# Side-chain swaps in a nanobody against RsfS

We began with a nanobody modelled against the ribosomal silencing factor RsfS from Clostridia.

Target: MESNQNLAEEIGRLIDSKKGDDIVILDLRGISSVADYFVIASGNSDRQVVAIADHVEDELAKHGIYSKYKDGMKTGRWVVIDYHDILVHIFHKEERDYYNLERLWNDAKKIVLTVDSKGSIHYN

Starting nanobody: QVQLVESGGGLVQVGGSLRLSCVVSGSTFPLAEIGWYRQAPGKRREMVADILLPGITYYAGSVKGRFTISRDNAKKTSYLQMNNVKPEDTGVYYCRLVDGGQYWGQGTQVTVSS

Here is the predicted structure of the unmutated complex.
């Protein structure tokens, strides 16, 4: 398992710890020219979306991992965090359904990520 | 059928400017990822510039600061503005779309002369 995939999974775990929903990793290698992975998740409110994004950034910063670019924090409708080879997409659930990124990058291998009560990752 | 048609290629002097266009037909909205690649004789096709939904742009280091990618979603068109061109920019420029599938144009030749 490559180090970028491990980071994408850790991001998924961080999102889950803040009660993010429908956590999906798209493997874009060979499809996107600029990203290896998308991590896509939903929040139930604008404030939860922002809280999830802050949590991801705060925890990764503790390990010296910093985003290159971030957008969407003011509205909390669609937050994008660019970690170079990984793009994190945290949507309000209404915006998630509208843009449907999984359909737009349909050729990507889709990994539905489930985190149990012990913090262990399960793949569907 | 999704089709991509590049235009705007041609001969340009070193230091000059050229604007390439890629018109997409048969696609759904919104365009997920559209980009420009180039291939010089004897070399691999390389990414030059790319733009993703929601509008994040990426550039190869060799063109950063000189080239600008943009798109017009109403016209389903991507543009590559090439400024201060160099001999190394010579090649066939291809448009690539990711939008439910992966699609390429036929390419347009850019030749930089002194």
């Amino acid at each position: 398992m490559e180090s970028n995939q491990n980071l994408a999974e850790e991001i998924g775990r961080l999102i889950d710890s803040k009660k993010g929903d429908d956590i999906v990793i798209l493997d874009l290698r060979g499809i996107s020219s600029v990203a290896d992975y998308f991590v896509i998740a939903s929040g139930n409110s604008d404030r939860q979306v922002v809280a999830i994004a802050d949590h991801v950034e705060d925890e990764l910063a503790k390990h010296g991992i910093y985003s290159k670019y971030k957008d969407g924090m003011k509205t909390g409708r669609w937050v994008v965090i660019d970690y170079h080879d990984i793009l994190v997409h945290i949507f309000h659930k209404e915006e998630r359904d509208y843009y449907n990124l999984e359909r737009l990058w349909n050729d990507a291998k889709k990994i539905v990520l489930t985190v149990d009560s012990k913090g262990s990752i399960h793949y569907n | 059928q999704v089709q991509l048609v590049e235009s705007g290629g041609g001969l340009v002097q070193v230091g000059g400017s050229l604007r390439l266009s890629c018109v997409v037909s048969g696609s759904t909205f919104p365009l997920a990822e559209i980009g420009w690649y180039r291939q010089a004789p004897g070399k691999r096709r390389e990414m030059v510039a790319d733009i993703l939904l929601p509008g994040i742009t990426y550039y190869a280091g060799s063109v950063k600061g000189r080239f600008t990618i943009s798109r017009d979603n109403a016209k389903k068109t991507s543009y590559l503005q090439m400024n201060n061109v160099k001999p190394e920019d010579t090649g066939v420029y291809y448009c690539r779309l990711v939008d439910g599938g992966q699609y390429w144009g036929q390419g347009t030749q850019v030749t930089v002369s002194s």

Numbering runs sequentially along each chain, not by an antibody scheme. The nanobody's CDR2 lay against the target's strand residues Y69, W78 and V80, while CDR1 and CDR3 met its L104 and W105. All three loops reached the target loop from I31 to V34.

Both the structures and the effect of each swap on binding were computed, not measured. Each mutant was built on the running best and compared with it.

## Y58H

The nanobody's Y58, in CDR2, rested on target V34. With histidine there, predicted binding was about the same, and the running best stood. H58 kept that contact and hydrogen-bonded to the backbone of target S33, while nanobody Y37 lost its bond to that serine. One flat ring could apparently replace another.

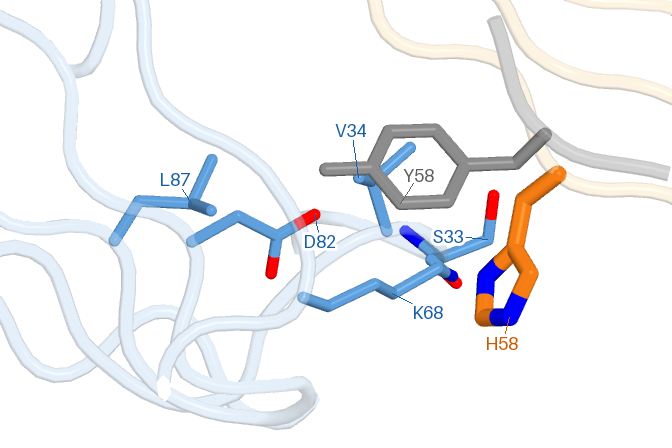
Y58H near target S33, V34 and D82, with the old side chain gray, the new one orange and target residues blue. In every panel, a dashed line is a polar contact in that particular model; the text goes by what most predictions agree on, which may be fewer bonds.

## E33Y/L53I

In CDR1, E33 hydrogen-bonded to target S32, S33 and W105; in CDR2, L53 touched target W78 and Y99. The calculation strongly disfavored this pair and could not place the nanobody reliably. Tyrosine may have crowded a polar site, but neither swap was tested alone.

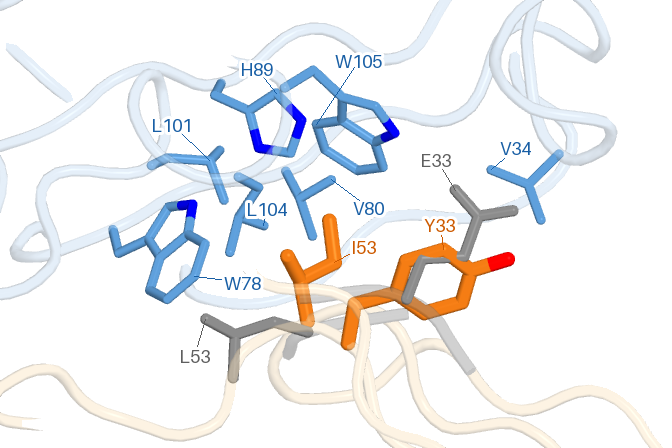
E33Y/L53I with target V34, W78 and W105.

## P54I

CDR2's P54 sat against target W78 and V80. Isoleucine made the nanobody far less likely to bind, by the model, and no dependable pose emerged. Both residues are nonpolar, so proline's compact ring or its restraint on the backbone probably mattered.

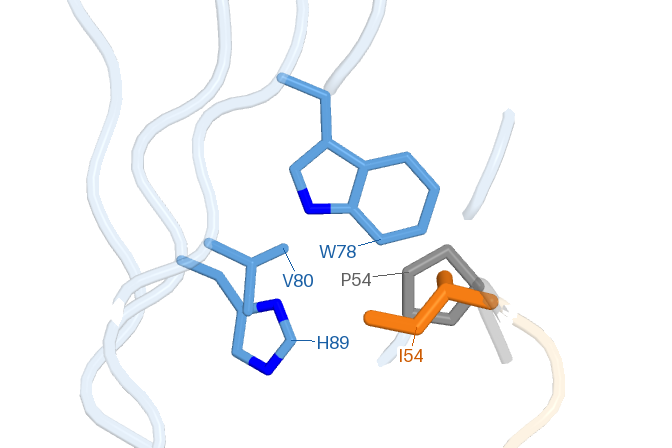
P54I beside target W78, V80 and H89.

## D99G

D99, in CDR3, only grazed target L104. The glycine mutant ranked higher and became the running best. G99 made equally little contact, and nanobody E33 lost its bond to target W105, so the contacts don't explain the gain. Shedding a side chain may have eased the loop's turn.

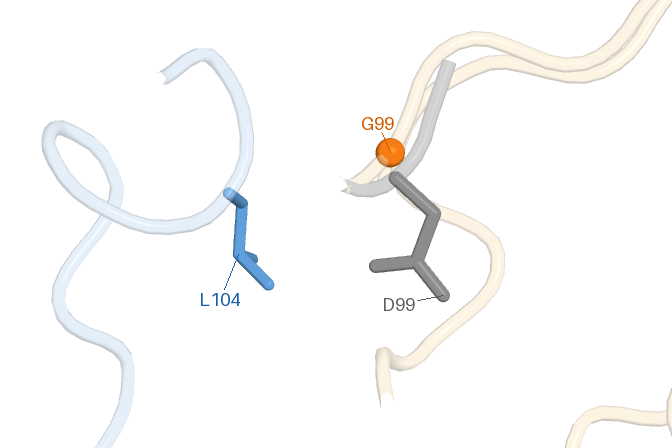
D99G near target L104.

## I56Y

I56, in CDR2, lay on target Y69 and V80. Tyrosine was predicted to diminish binding and was dropped. It touched target Y69 and L87 but left V80, suggesting that a large ring fitted this patch less well than a branched aliphatic chain.

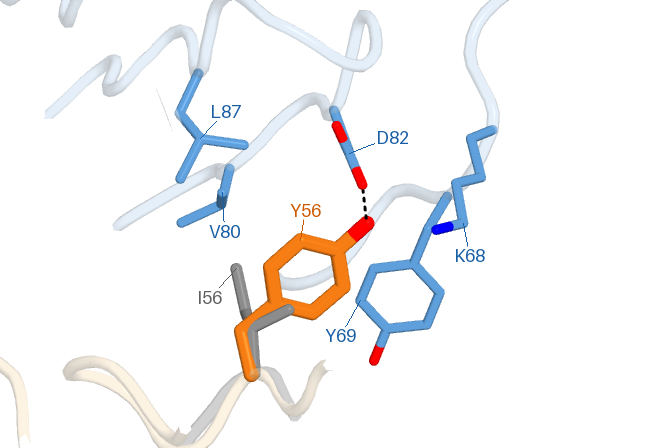
I56Y among target Y69, V80 and L87.

## Q102R

CDR3's Q102 leaned on target I31 and hydrogen-bonded to target D107. Arginine left the ranking essentially level and was not adopted. It kept I31, formed a salt bridge with D107 and bonded to the backbone of target G30. Perhaps these bonds merely repaid the cost of taking a charge out of water.

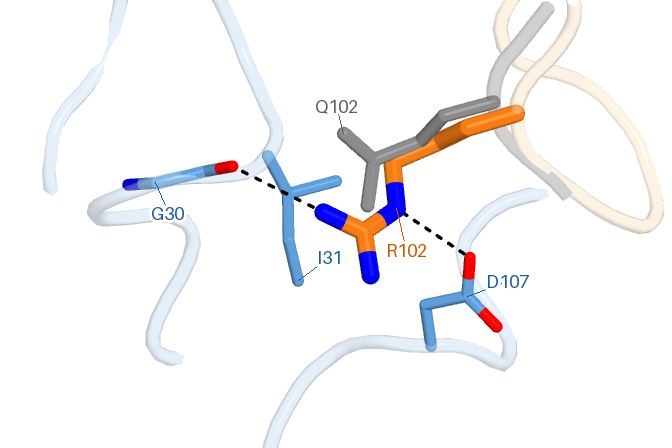
Q102R with target G30, I31 and D107.

## L52I

In the running best, CDR2's L52 nestled against target V34, F38 and W105. The isoleucine mutant was predicted to bind better and was carried forward. I52 kept those partners and added target L87. Moving the branch nearer the backbone probably filled this hydrophobic site more snugly.

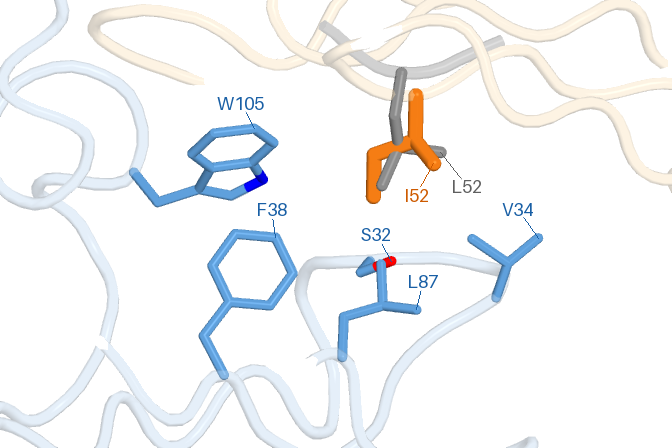
L52I among target V34, F38, L87 and W105.

## Y58T

By now, nanobody Y58 hydrogen-bonded to target D82 as well as covering V34. Threonine ranked far lower, with no trustworthy placement. It has a hydroxyl, but probably lacked the reach and flat surface that tyrosine and histidine offered.

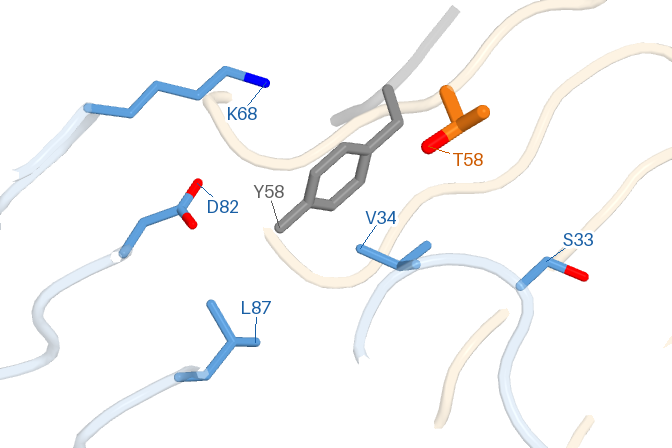
Y58T near target V34 and D82.

## T28V/I56L

T28, in CDR1, had no lasting contact with the target, whereas I56 touched target Y69, V80 and L87. Together, these swaps were heavily disfavored by the calculation, which left the pose uncertain. Both were chemically modest, and the contacts offered no explanation.

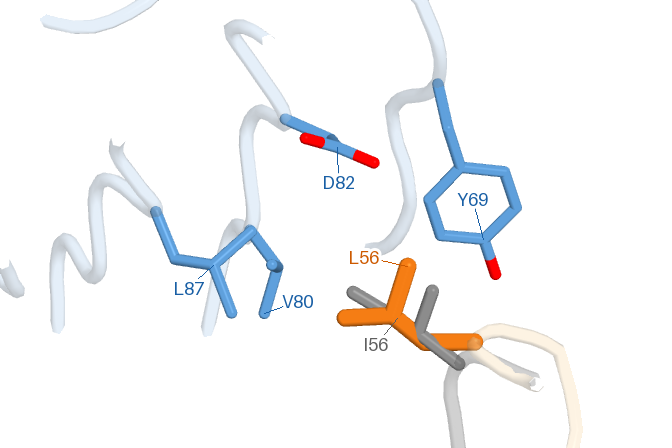
I56L, from T28V/I56L, with target Y69, V80 and L87.

## A32G/I56L

Here I56L, on the same patch, was paired with a swap at CDR1's A32, which touched target L104 and W105. Predicted binding hardly moved, so the running best stayed. G32 only brushed those residues, and L56 kept target Y69 and L87 but lost V80. Those lost contacts seemed dispensable in this combination.

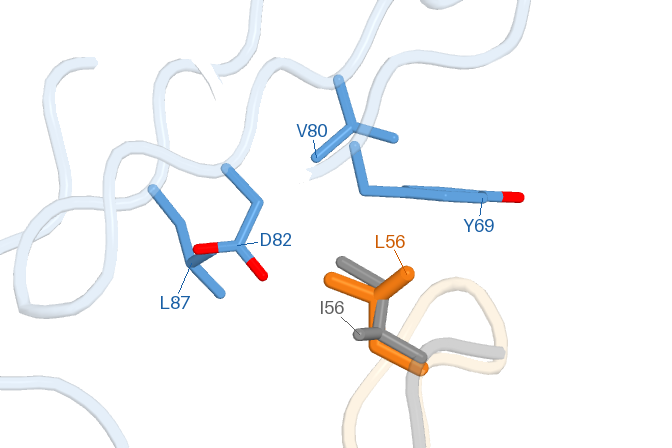
I56L, from A32G/I56L, beside target Y69, V80 and L87.

## E33S/Y58K

Nanobody E33 bonded to target S32 and the S33 backbone, and Y58 bridged target V34 and D82. This mutant was predicted to bind far worse, and its pose shifted. The new serine still bonded to target S32, while K58 formed a salt bridge with target D85 and bonded to the H84 backbone. CDR1 lost its hold on target R103 and L104, so the new polar contacts apparently came with a poorer overall fit.

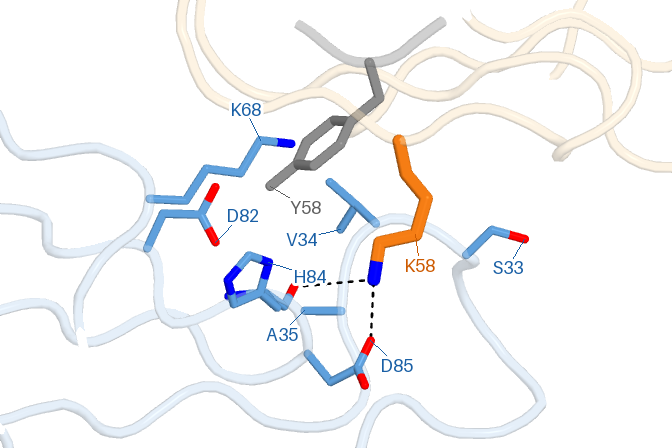
Y58K, from E33S/Y58K, with target V34, H84 and D85.

## Y58L/G101E

Y58 again started on target V34 and D82, while CDR3's G101 skimmed target N106 and D107. The pair ranked far lower and gave no credible complex. Leucine removed the ring and its hydroxyl, and glutamate may have repelled target D107; either could have been responsible.

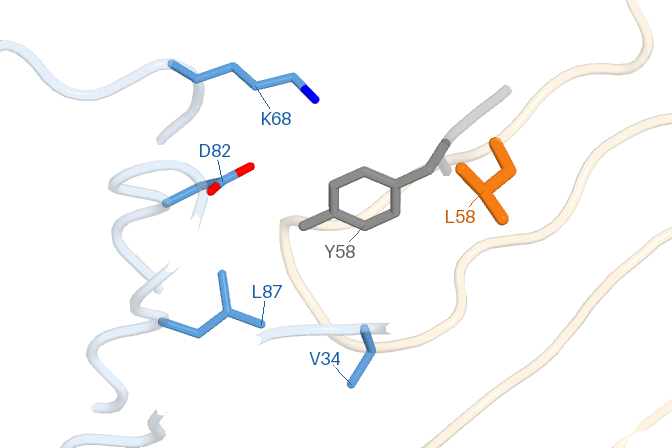
Y58L, from Y58L/G101E, near target V34 and D82.

## T28V/A32G

These two CDR1 swaps now came together: T28 had no steady partner, and A32 lay against target L104 and W105. The combination was predicted to boost binding and became the running best. V28 still had no partner and G32 made only faint contact, leaving the gain unexplained. Neither swap was isolated, and each had fared differently alongside I56L.

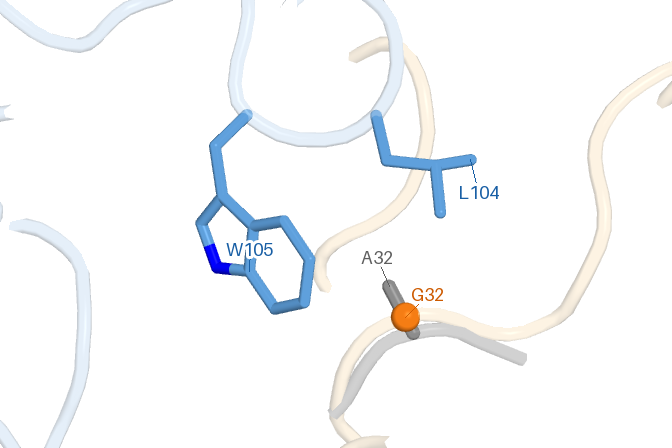
A32G, from T28V/A32G, beside target L104 and W105.

## G101Y

The backbone of nanobody G101 now hydrogen-bonded to target N106. Tyrosine made binding less likely, by the model, and was set aside. Y101 lost that bond and only skimmed the target, while neighboring Q102 lost its bond to target D107. The bulky ring probably disturbed the loop's approach.

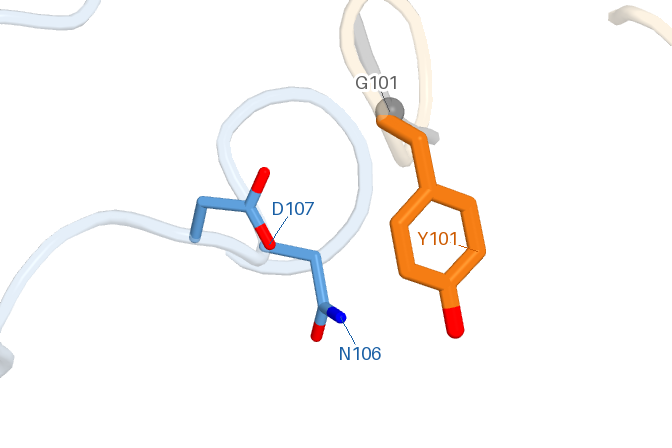
G101Y near target N106 and D107.

## G99L

The nanobody's G99 made just glancing contact with target L104. The calculation came down strongly against leucine, finding no reliable pose. With glycine outranking both aspartate and leucine, this position probably needed flexibility or room more than a hydrophobic partner for L104.

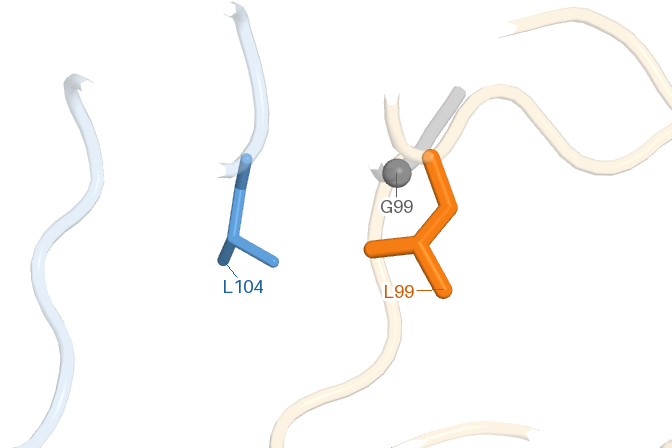
G99L near target L104.

## G101K/Q102H

In CDR3, G101's backbone bonded to target N106, and Q102 engaged target I31 and D107. This mutant was far less likely to bind, by the model. H102 preserved both contacts, but K101 found no stable partner, and nanobody V98 lost target W105. That pointed toward the lost glycine, though the swaps were not separated.

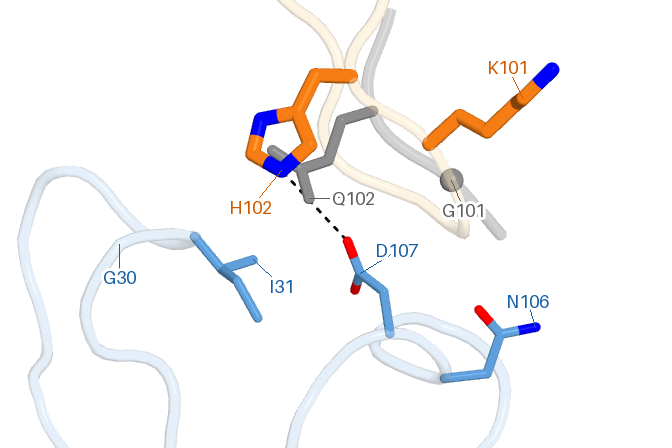
G101K/Q102H with target I31, N106 and D107.

## E33Y/D50R

E33 bonded to target S32 and S33, and nearby D50, in CDR2, touched target V34. Predicted binding fell sharply, and the nanobody's placement was unresolved. Replacing both acids with bulky side chains may have overfilled the space around this target loop.

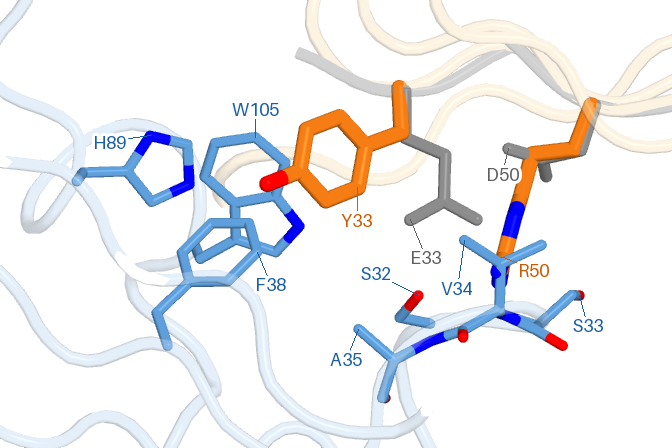
E33Y/D50R laid onto the earlier design's pose, with target S32, S33 and V34.

## G100T

CDR3's G100 shared a backbone-to-backbone hydrogen bond with target L104. Threonine ranked lower and was not kept. It touched target N106, but the L104 bond vanished, as did nanobody V98's contact with target W105 and Q102's with I31 and D107. A branched residue probably could not follow glycine's backbone path.

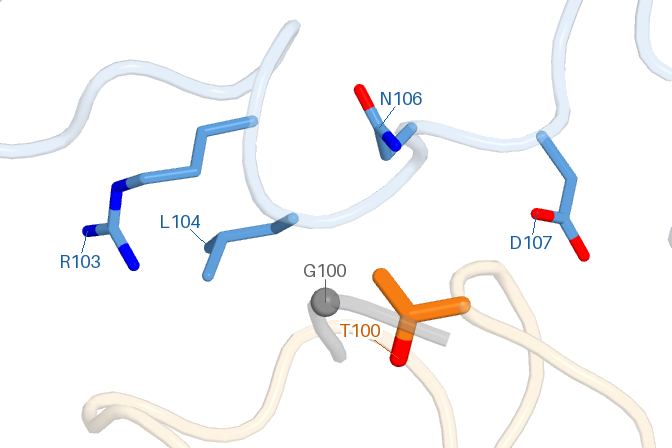
G100T with target L104, N106 and D107.

## I56L

This time the swap came alone, replacing an isoleucine that lay across target Y69, V80 and L87. The calculation showed no clear preference, and the running best held. L56 kept Y69 and V80 and traded L87 for target D82. Either isomer seemed to suit the patch, so leucine alone did not account for the T28V/I56L result.

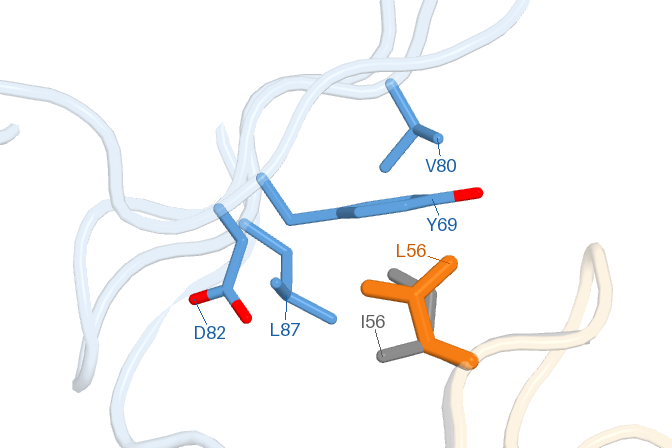
I56L with target Y69, V80, D82 and L87.

## What RsfS wants from a binder

The best design carried T28V/A32G/L52I/D99G. It was predicted to bind far better than the start, with a confidently modelled interface.

Final nanobody: QVQLVESGGGLVQVGGSLRLSCVVSGSVFPLGEIGWYRQAPGKRREMVADIILPGITYYAGSVKGRFTISRDNAKKTSYLQMNNVKPEDTGVYYCRLVGGGQYWGQGTQVTVSS

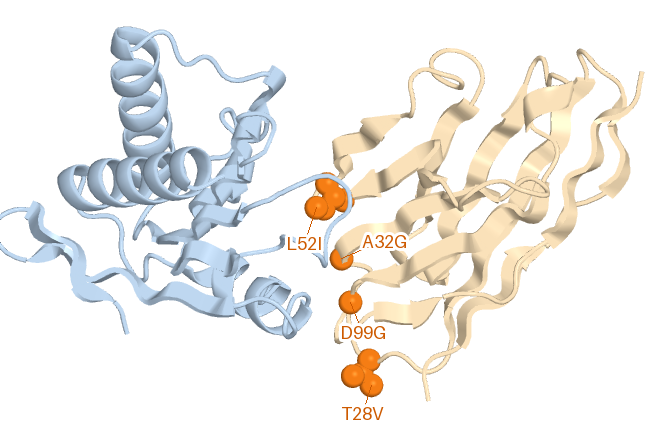
The final complex, with the target pale blue, the nanobody pale orange and side chains that differ from the start as orange spheres.

The predictions favored a closely fitted, hydrophobic CDR2: isoleucine at 52 against target V34, F38, L87 and W105, proline at 54 on target W78 and V80, and isoleucine or leucine at 56. At 58, they favored a ring over target V34 that could also hydrogen-bond.

In CDR1, valine at 28 and glycine at 32 were favored as a pair. E33, bonded to target S32 and S33, seemed worth keeping, although it was only ever replaced alongside another swap.

In CDR3, the predictions favored glycines at 99, 100 and 101, letting the backbone bond to target L104 and N106, followed by glutamine or arginine at 102 facing target D107. They argued against adding side chains to those glycines, putting tyrosine at 56 or removing the ring at 58, and a new salt bridge was no guarantee of a higher rank.